The binder covers a patch of 2-iminobutanoate/2-iminopropanoate deaminase made of a short, largely nonpolar strand and the loops around it.

Target sequence: MKLIYTDQAPAAVGPYSQAVQLSNGFLYISGQLGFDPKTMVLGTDIQTQASQVLANINAILIAANYNKNNVVKTTILLKDINDFSVVNEVYETFFGLHKPARSTFAVKDLPKAGLVEIEIIAFK

Starting binder: SKRRRLILSLSKNKKGKLTAKPLGVIGGELTEKDEKFYEELIKNASKMTYEEVKEKIREFYERN

Predicted structure:
């Protein structure tokens, strides 16, 4: 089991790793919020946060020697279900023709007043 | 390099101006110089854009 770290994604702010890589080829990426990794500033709106979430995920994938086409499952947590269409558009642009399995649902609150959080399972 | 940061959430008020809310600290305790910098940044956020806030923070910490 290998713990993944990169300074190109937000540092963990609690008792967790950015990702955990198993010897069987699975990679588990912790739910990402839309913080800029250099400044730790959270964006002002859902589109900005969703874009940064996916950029943070991509940085972690790269650090582990994976890419977005290795993603097999995404889980999207929304503060407000009405943001689904905006997040879906950003998500589609990120994944292109790749279509991982997906769950999407609204939650009462996200950490740090986030509007969107996305966690990832990848395999290769 | 310096990894300490004030974690900030930015939002827009009804007039479309930025407001900044501190959410905690990461990477170590803030120095007095850091605290003064962030106090001024938060005070002036309404006159700034999201990108300007990020750039101000980057510039501040590049001078280590």
């Amino acid at each position: 089991m290998k713990l993944i770290y990169t300074d190109q994604a937000p540092a963990a702010v609690g008792p967790y790793s950015q990702a955990v890589q198993l010897s069987n080829g699975f990679l588990y990426i912790s739910g990402q919020l839309g913080f800029d990794p250099k400044t730790m500033v959270l964006g002002t709106d859902i589109q900005t946060q969703a874009s940064q979430v996916l950029a943070n995920i991509n940085a972690i994938l790269i650090a582990a020697n994976y890419n977005k086409n290795n993603v097999v499952k995404t889980t999207i947590l929304l503060k407000d279900i009405n943001d689904f269409s905006v997040v879906n558009e950003v998500y589609e642009t990120f994944f292109g023709l790749h279509k991982p399995a997906r769950s999407t649902f609204a939650v009462k609150d996200l950490p740090k007043a986030g509007l969107v959080e996305i966690e990832i399972i990848a395999f290769k | 390099s310096k990894r300490r940061r004030l974690i900030l959430s930015l939002s827009k008020n009804k007039k479309g101006k930025l407001t900044a809310k501190p959410l905690g600290v990461i990477g170590g305790e803030l120095t007095e110089k850091d605290e003064k910098f962030y106090e001024e940044l938060i005070k002036n956020a309404s006159k700034m854009t999201y990108e300007e806030v990020k750039e101000k923070i980057r510039e501040f910490y590049e001078r280590n």

The binder's first strand pairs with the target's Met40 to Leu42, while its second strand and second helix meet nearby loops. Nothing here is measured: every structure and effect on binding is a model's prediction. All swaps are in the binder, and each mutant is built from, and compared with, the best design so far.

## Position 26

Ile26, on the second strand, rests against target Ala11, Val13 and Met40. True or false: Ile26→Phe is predicted to outperform the starting design.

False, it is predicted to underperform. Phe26 keeps target Ala11 and Val13 but loses Met40, perhaps because a rigid ring fits this spot poorly. Ile26 stays.

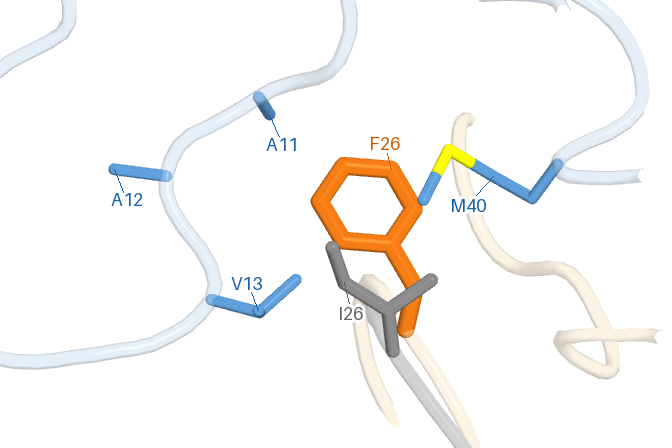
Ile26→Phe beside target Ala11, Val13 and Met40, with the old side chain gray, the new one orange and target residues blue. Here and below, any dashes link polar atoms that lie close in one sampled model; a bond that most other predictions lack is treated as absent in the text.

## Positions 6 and 8

Leu6 grazes target Thr39 and Met40, while Leu8 makes backbone hydrogen bonds with target Met40 and Leu42 and touches Val41. Does Leu6→Phe + Leu8→Ala weaken or strengthen the predicted association?

It weakens it greatly, leaving no reliable binding geometry. Alanine can make the same backbone bonds, but may support the strand less well than leucine. Neither swap is isolated, and both are dropped.

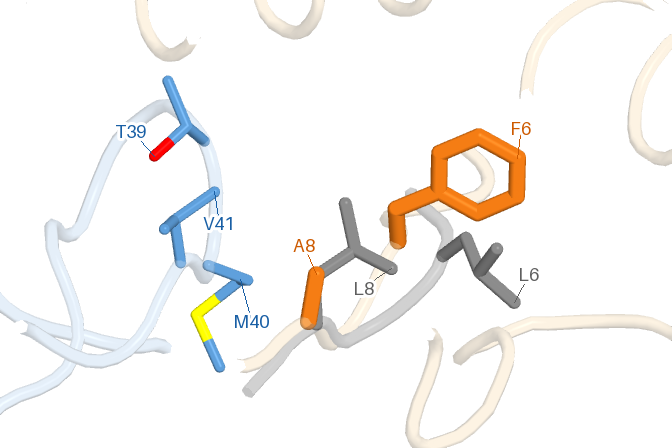
Leu6→Phe + Leu8→Ala near target Thr39, Met40 and Val41.

## Position 61

Tyr61, on the second helix, has no lasting contact with the target. Is the target predicted to be bound less tightly after Tyr61→Ile?

No, more tightly, and Ile61 is kept. It only brushes target Lys38 and Thr39. Binder Arg5 gains a hydrogen bond to the target's Pro37 backbone, though it and binder Lys54 leave Thr39. The benefit may come from how the binder settles overall.

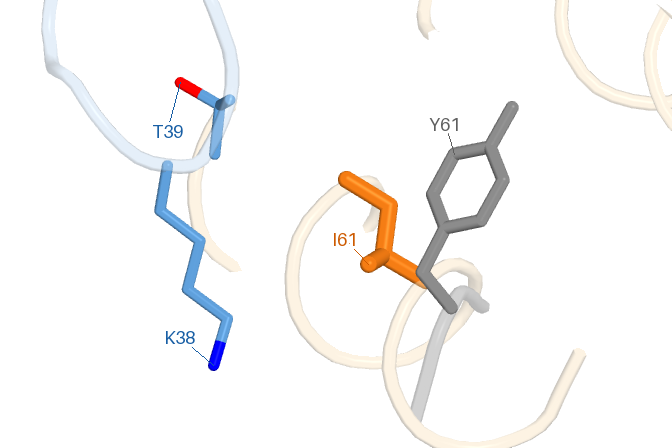
Tyr61→Ile near target Lys38 and Thr39.

## Positions 7 and 23

Ile7 lies against target Phe35 and Met40, and Leu23 meets target Lys112 through packing and a backbone hydrogen bond. True or false: Ile7→Met + Leu23→Met should outperform the best design so far in modelled binding.

True, and both swaps carry forward. Met7 additionally reaches target Val13 and Lys112, while Met23 keeps leucine's contacts. A long, flexible side chain plausibly fills the space at position 7 better, though the gain belongs to the pair.

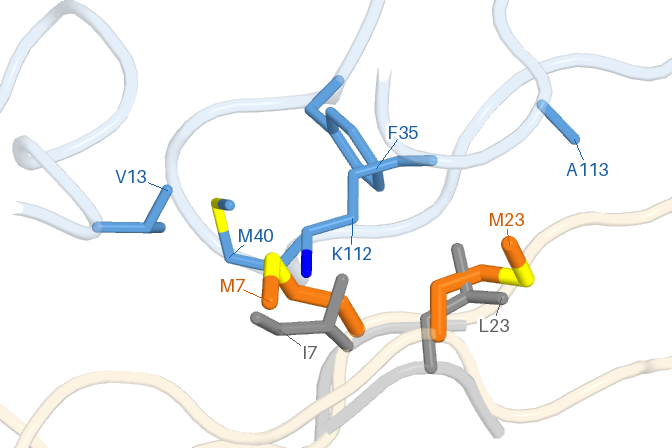
Ile7→Met + Leu23→Met among target Val13, Phe35, Met40 and Lys112.

## Positions 8 and 50

Leu8 pairs with the target strand, and Tyr50, on the second helix, leans on target Val41, Gly43 and Thr48. Does Leu8→Ser + Tyr50→Trp weaken or strengthen the computed association?

It weakens it sharply, and the binder cannot be placed with confidence. Polar serine might destabilize the strand, or tryptophan might crowd the target. Neither is kept.

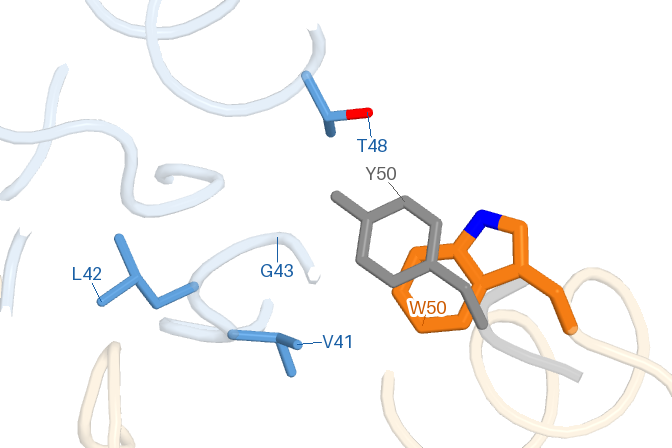
Tyr50→Trp laid onto the earlier design's pose, near target Val41, Gly43 and Thr48.

## Position 10

Leu10 sits against target Val41 and shares a backbone hydrogen bond with target Leu42. Is the target expected to be bound less tightly after Leu10→Ala?

Yes, less tightly, so Leu10 stays. Ala10 only skims target Val41 to Thr44, and the backbone bond is gone. Leucine's nonpolar bulk probably holds this end of the paired strands together.

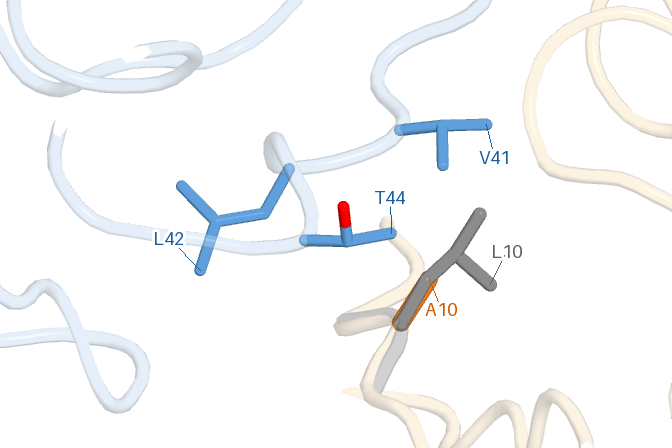
Leu10→Ala near target Val41, Leu42 and Thr44.

## Position 57

Ile57, on the second helix, presses on target Thr39. True or false: Ile57→Leu is predicted to bind better than the best design so far.

False, it is predicted to bind worse, and Ile57 remains. Leu57 still meets target Thr39, but binder Tyr50 loses target Val41 and binder Lys54 loses target Asp36. Different branching may be enough to nudge the helix.

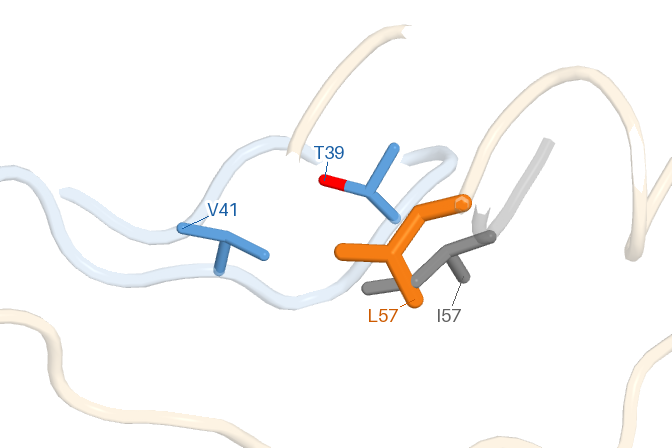
Ile57→Leu near target Thr39 and Val41.

## Positions 7 and 57

Met7 nestles among target Val13, Phe35, Met40 and Lys112, and Ile57 touches target Thr39. Does Met7→Glu + Ile57→Tyr weaken or strengthen the modelled association?

It weakens it severely, with no dependable arrangement of the complex, and both swaps are discarded. Glutamate would put a charge in mostly oily surroundings, and tyrosine would add bulk beneath the helix. Either could be responsible.

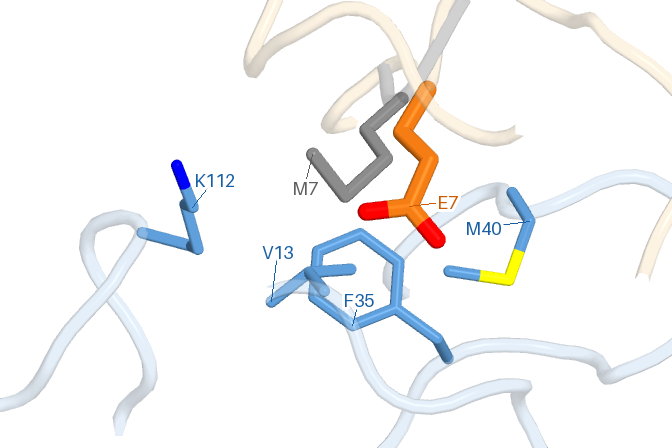
Met7→Glu laid onto the earlier design's pose, among target Val13, Phe35, Met40 and Lys112.

## Positions 7 and 62

Met7 occupies that same nonpolar site, while Glu62 makes only glancing contact with target Lys38. Is the target predicted to be bound less tightly after Met7→Phe + Glu62→Ile?

Yes, much less tightly, so neither is adopted. Phe7 keeps methionine's partners, but Ile62 has no steady contact, binder Arg58 leaves target Lys38, and binder Leu10 loses its backbone bond to target Leu42. The ring may disturb the strand pairing, or the lost negative charge near the lysine may matter.

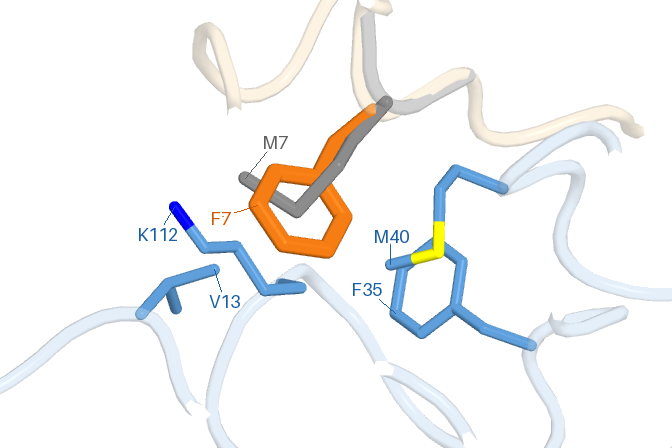
Met7→Phe among target Val13, Phe35, Met40 and Lys112.

## Positions 18 and 61

Leu18, on the second strand, just reaches target Thr44, and Ile61 brushes target Lys38 and Thr39. True or false: Leu18→Tyr + Ile61→Leu should beat the best design so far in computed binding.

False, it falls short and is set aside. Tyr18 now packs against target Thr44, and Leu61 grazes only Lys38. Binder Leu10 again loses its backbone bond to target Leu42, which may outweigh the added packing.

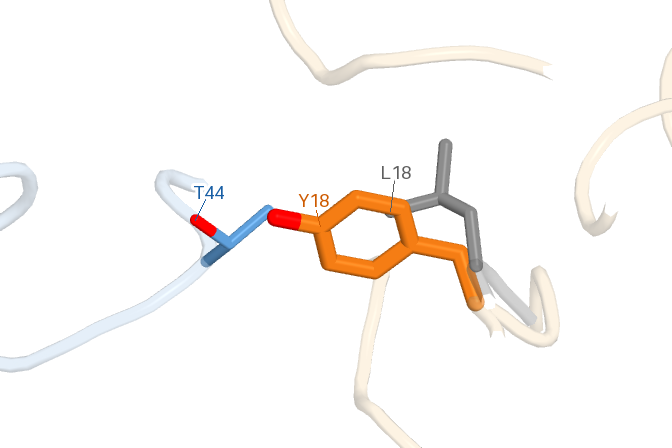
Leu18→Tyr near target Thr44.

## Positions 5 and 8

Arg5 hydrogen-bonds to the backbone of target Pro37 and Lys38 and lies against Met40, while Leu8 pairs with the target strand. Does Arg5→Leu + Leu8→Tyr weaken or strengthen the predicted association?

It weakens it greatly, and no trustworthy pose emerges. Leucine's side chain cannot replace arginine's hydrogen bonds, and tyrosine may not fit at position 8. Both swaps are dropped, with their separate effects unknown.

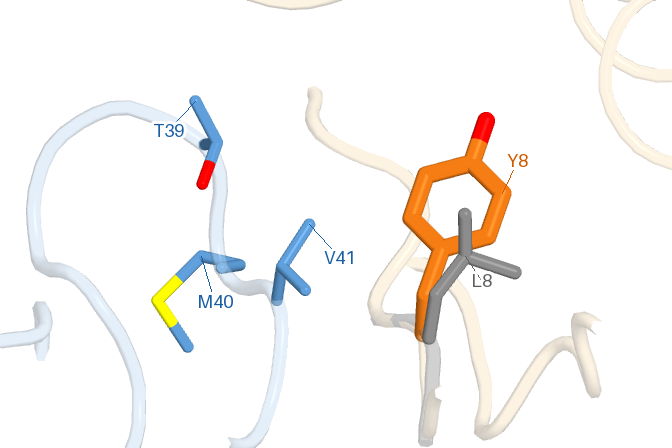
Leu8→Tyr near target Thr39, Met40 and Val41.

## Positions 9 and 26

Ser9 touches target Leu42, and Ile26 rests on target Ala11, Val13 and Met40. Is the target expected to be bound less tightly after Ser9→Ala + Ile26→Val?

No, more tightly, and both are kept. Ala9 still touches target Leu42, and Val26 holds Val13 and Met40 while releasing Ala11. No contact is added, so the reason is unclear, though alanine may suit a leucine neighbor better than a hydroxyl does.

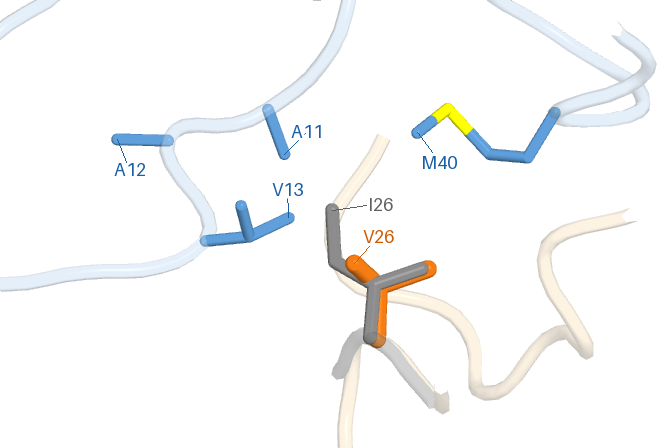
Ile26→Val beside target Ala11, Val13 and Met40.

## Position 10 again

Leu10 still covers target Val41 and pairs with target Leu42. True or false: Leu10→Gln is predicted to outperform the best design so far.

False, it is predicted to do far worse, with no well-defined placement. Glutamine offers length but ends in a polar group. Together with the alanine result, this suggests the position needs both size and nonpolar character. Leu10 stays.

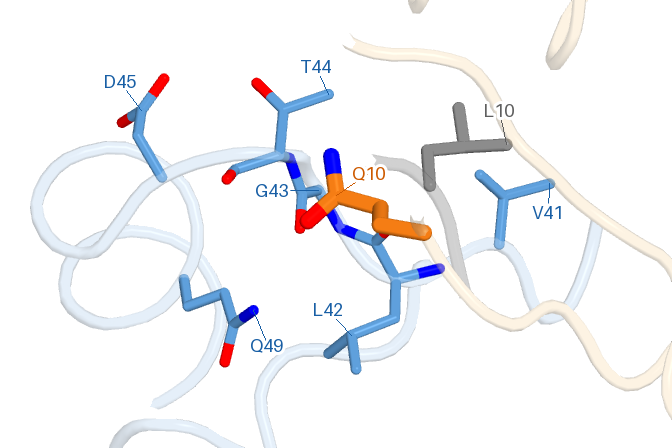
Leu10→Gln laid onto the earlier design's pose, near target Val41, Leu42 and Thr44.

## Positions 6 and 9

Leu6 lightly touches target Thr39 and Met40, and Ala9 sits against target Leu42. Does Leu6→Phe + Ala9→Gln weaken or strengthen the modelled association?

It weakens it markedly, and neither swap survives. Phe6 makes the same faint contacts, while Gln9 only grazes target Leu42 and Ala113. Glutamine may be too large or polar here, but Phe6, also present in an earlier poor mutant, cannot be cleared.

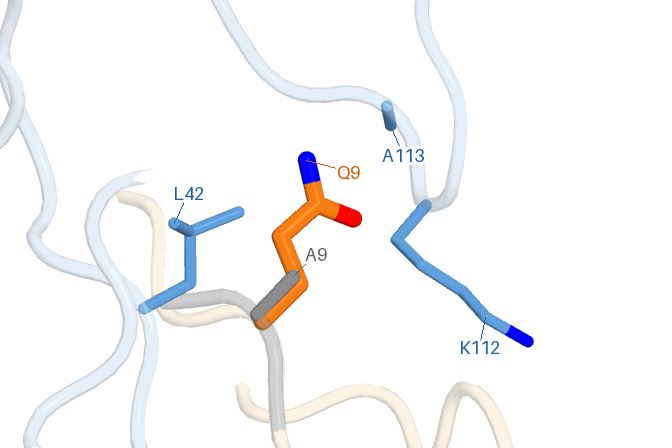
Ala9→Gln near target Leu42, Lys112 and Ala113.

## Position 50

Tyr50 lays its ring against target Val41, Gly43 and Thr48. Is the target predicted to be bound less tightly after Tyr50→Asp?

No, more tightly, and Asp50 carries forward. It packs against target Thr44 and hydrogen-bonds to both its backbone and its side chain. These bonds apparently outweigh the lost ring and the like charge of nearby target Asp45.

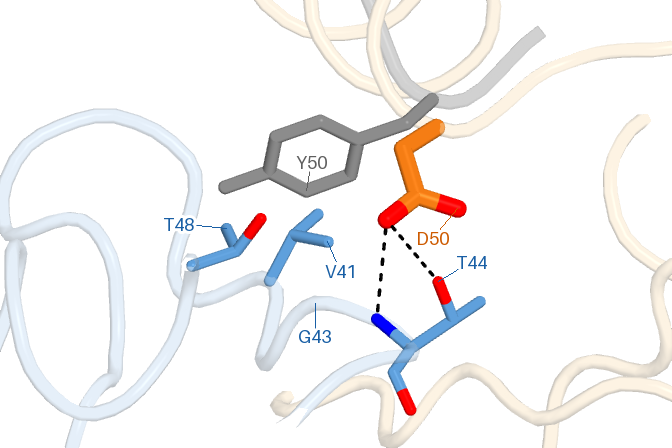
Tyr50→Asp near target Val41, Gly43, Thr44 and Thr48.

## Position 57 again

Ile57 remains against target Thr39. True or false: Ile57→Tyr alone should improve on the best design so far in predicted binding.

False, it does far worse, and the binder's position becomes uncertain. The ring is probably too large for a spot where even leucine fares worse than isoleucine. This swap could also account for the earlier result with Glu7. Ile57 stays.

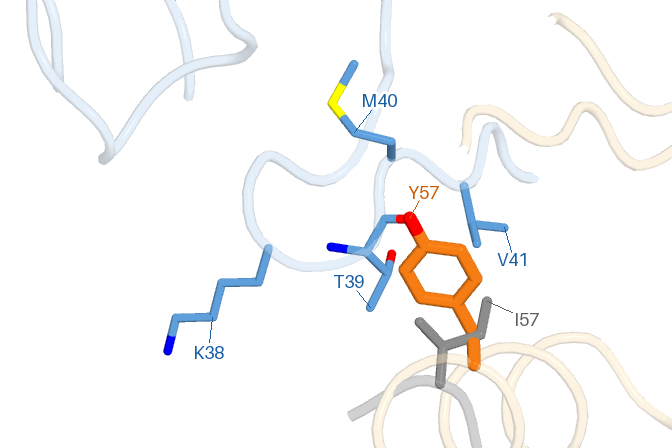
Ile57→Tyr near target Lys38, Thr39, Met40 and Val41.

## Position 54

Lys54, on the second helix, now lies against target Val41. Does Lys54→Glu weaken or strengthen the computed association?

It weakens it drastically, leaving no convincing complex, so Lys54 stays. Glutamate offers less hydrocarbon for packing, and its charge may be repelled by target Asp36, which the lysine touches in earlier designs.

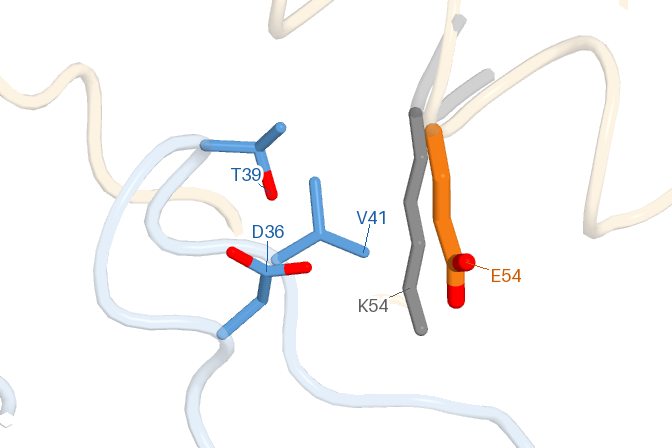
Lys54→Glu laid onto the earlier design's pose, near target Asp36, Thr39 and Val41.

## What the target wants

The best design overall carries Ile7→Met + Ser9→Ala + Leu23→Met + Ile26→Val + Tyr50→Asp + Tyr61→Ile. It is predicted to bind far better than the start, with a confidently modelled interface.

Final binder: SKRRRLMLALSKNKKGKLTAKPMGVVGGELTEKDEKFYEELIKNASKMTDEEVKEKIREFIERN

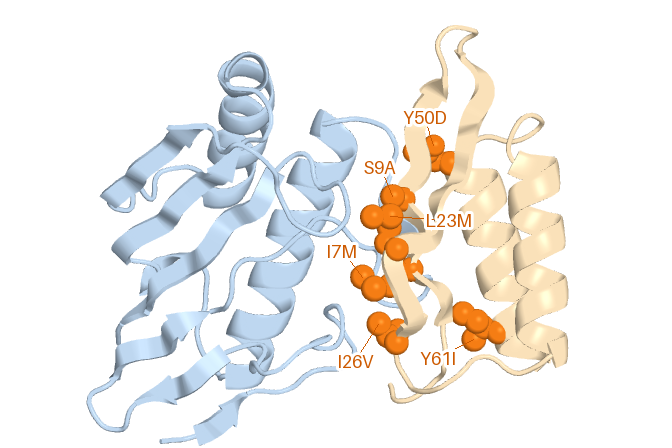
The whole final complex, with the target pale blue, the binder pale orange and the side chains that differ from the start as orange spheres.

The predictions favor intact backbone pairing of binder Leu8 and Leu10 with target Met40 and Leu42. Leucine is the preferred side chain at both positions, although position 8 is never changed alone. Nonpolar packing surrounds this pairing: flexible Met7 against target Phe35, Met40 and Lys112, small Ala9 against target Leu42, Met23 against target Lys112, and compact Val26 against target Val13 and Met40.

On the helix, they favor a short hydrogen-bond acceptor at 50 for target Thr44, lysine at 54, and isoleucine at 57 and 61. Binder Arg5 bonds to the target's loop backbone, and binder Arg58 forms a salt bridge with target Asp36.

They disfavor aromatic rings at 26 and 57, a small or polar side chain at 10, and a negative charge at 54. On the weaker evidence of paired swaps, they also discourage a ring or charge at 7, glutamine at 9, and replacing Arg5 or Leu8.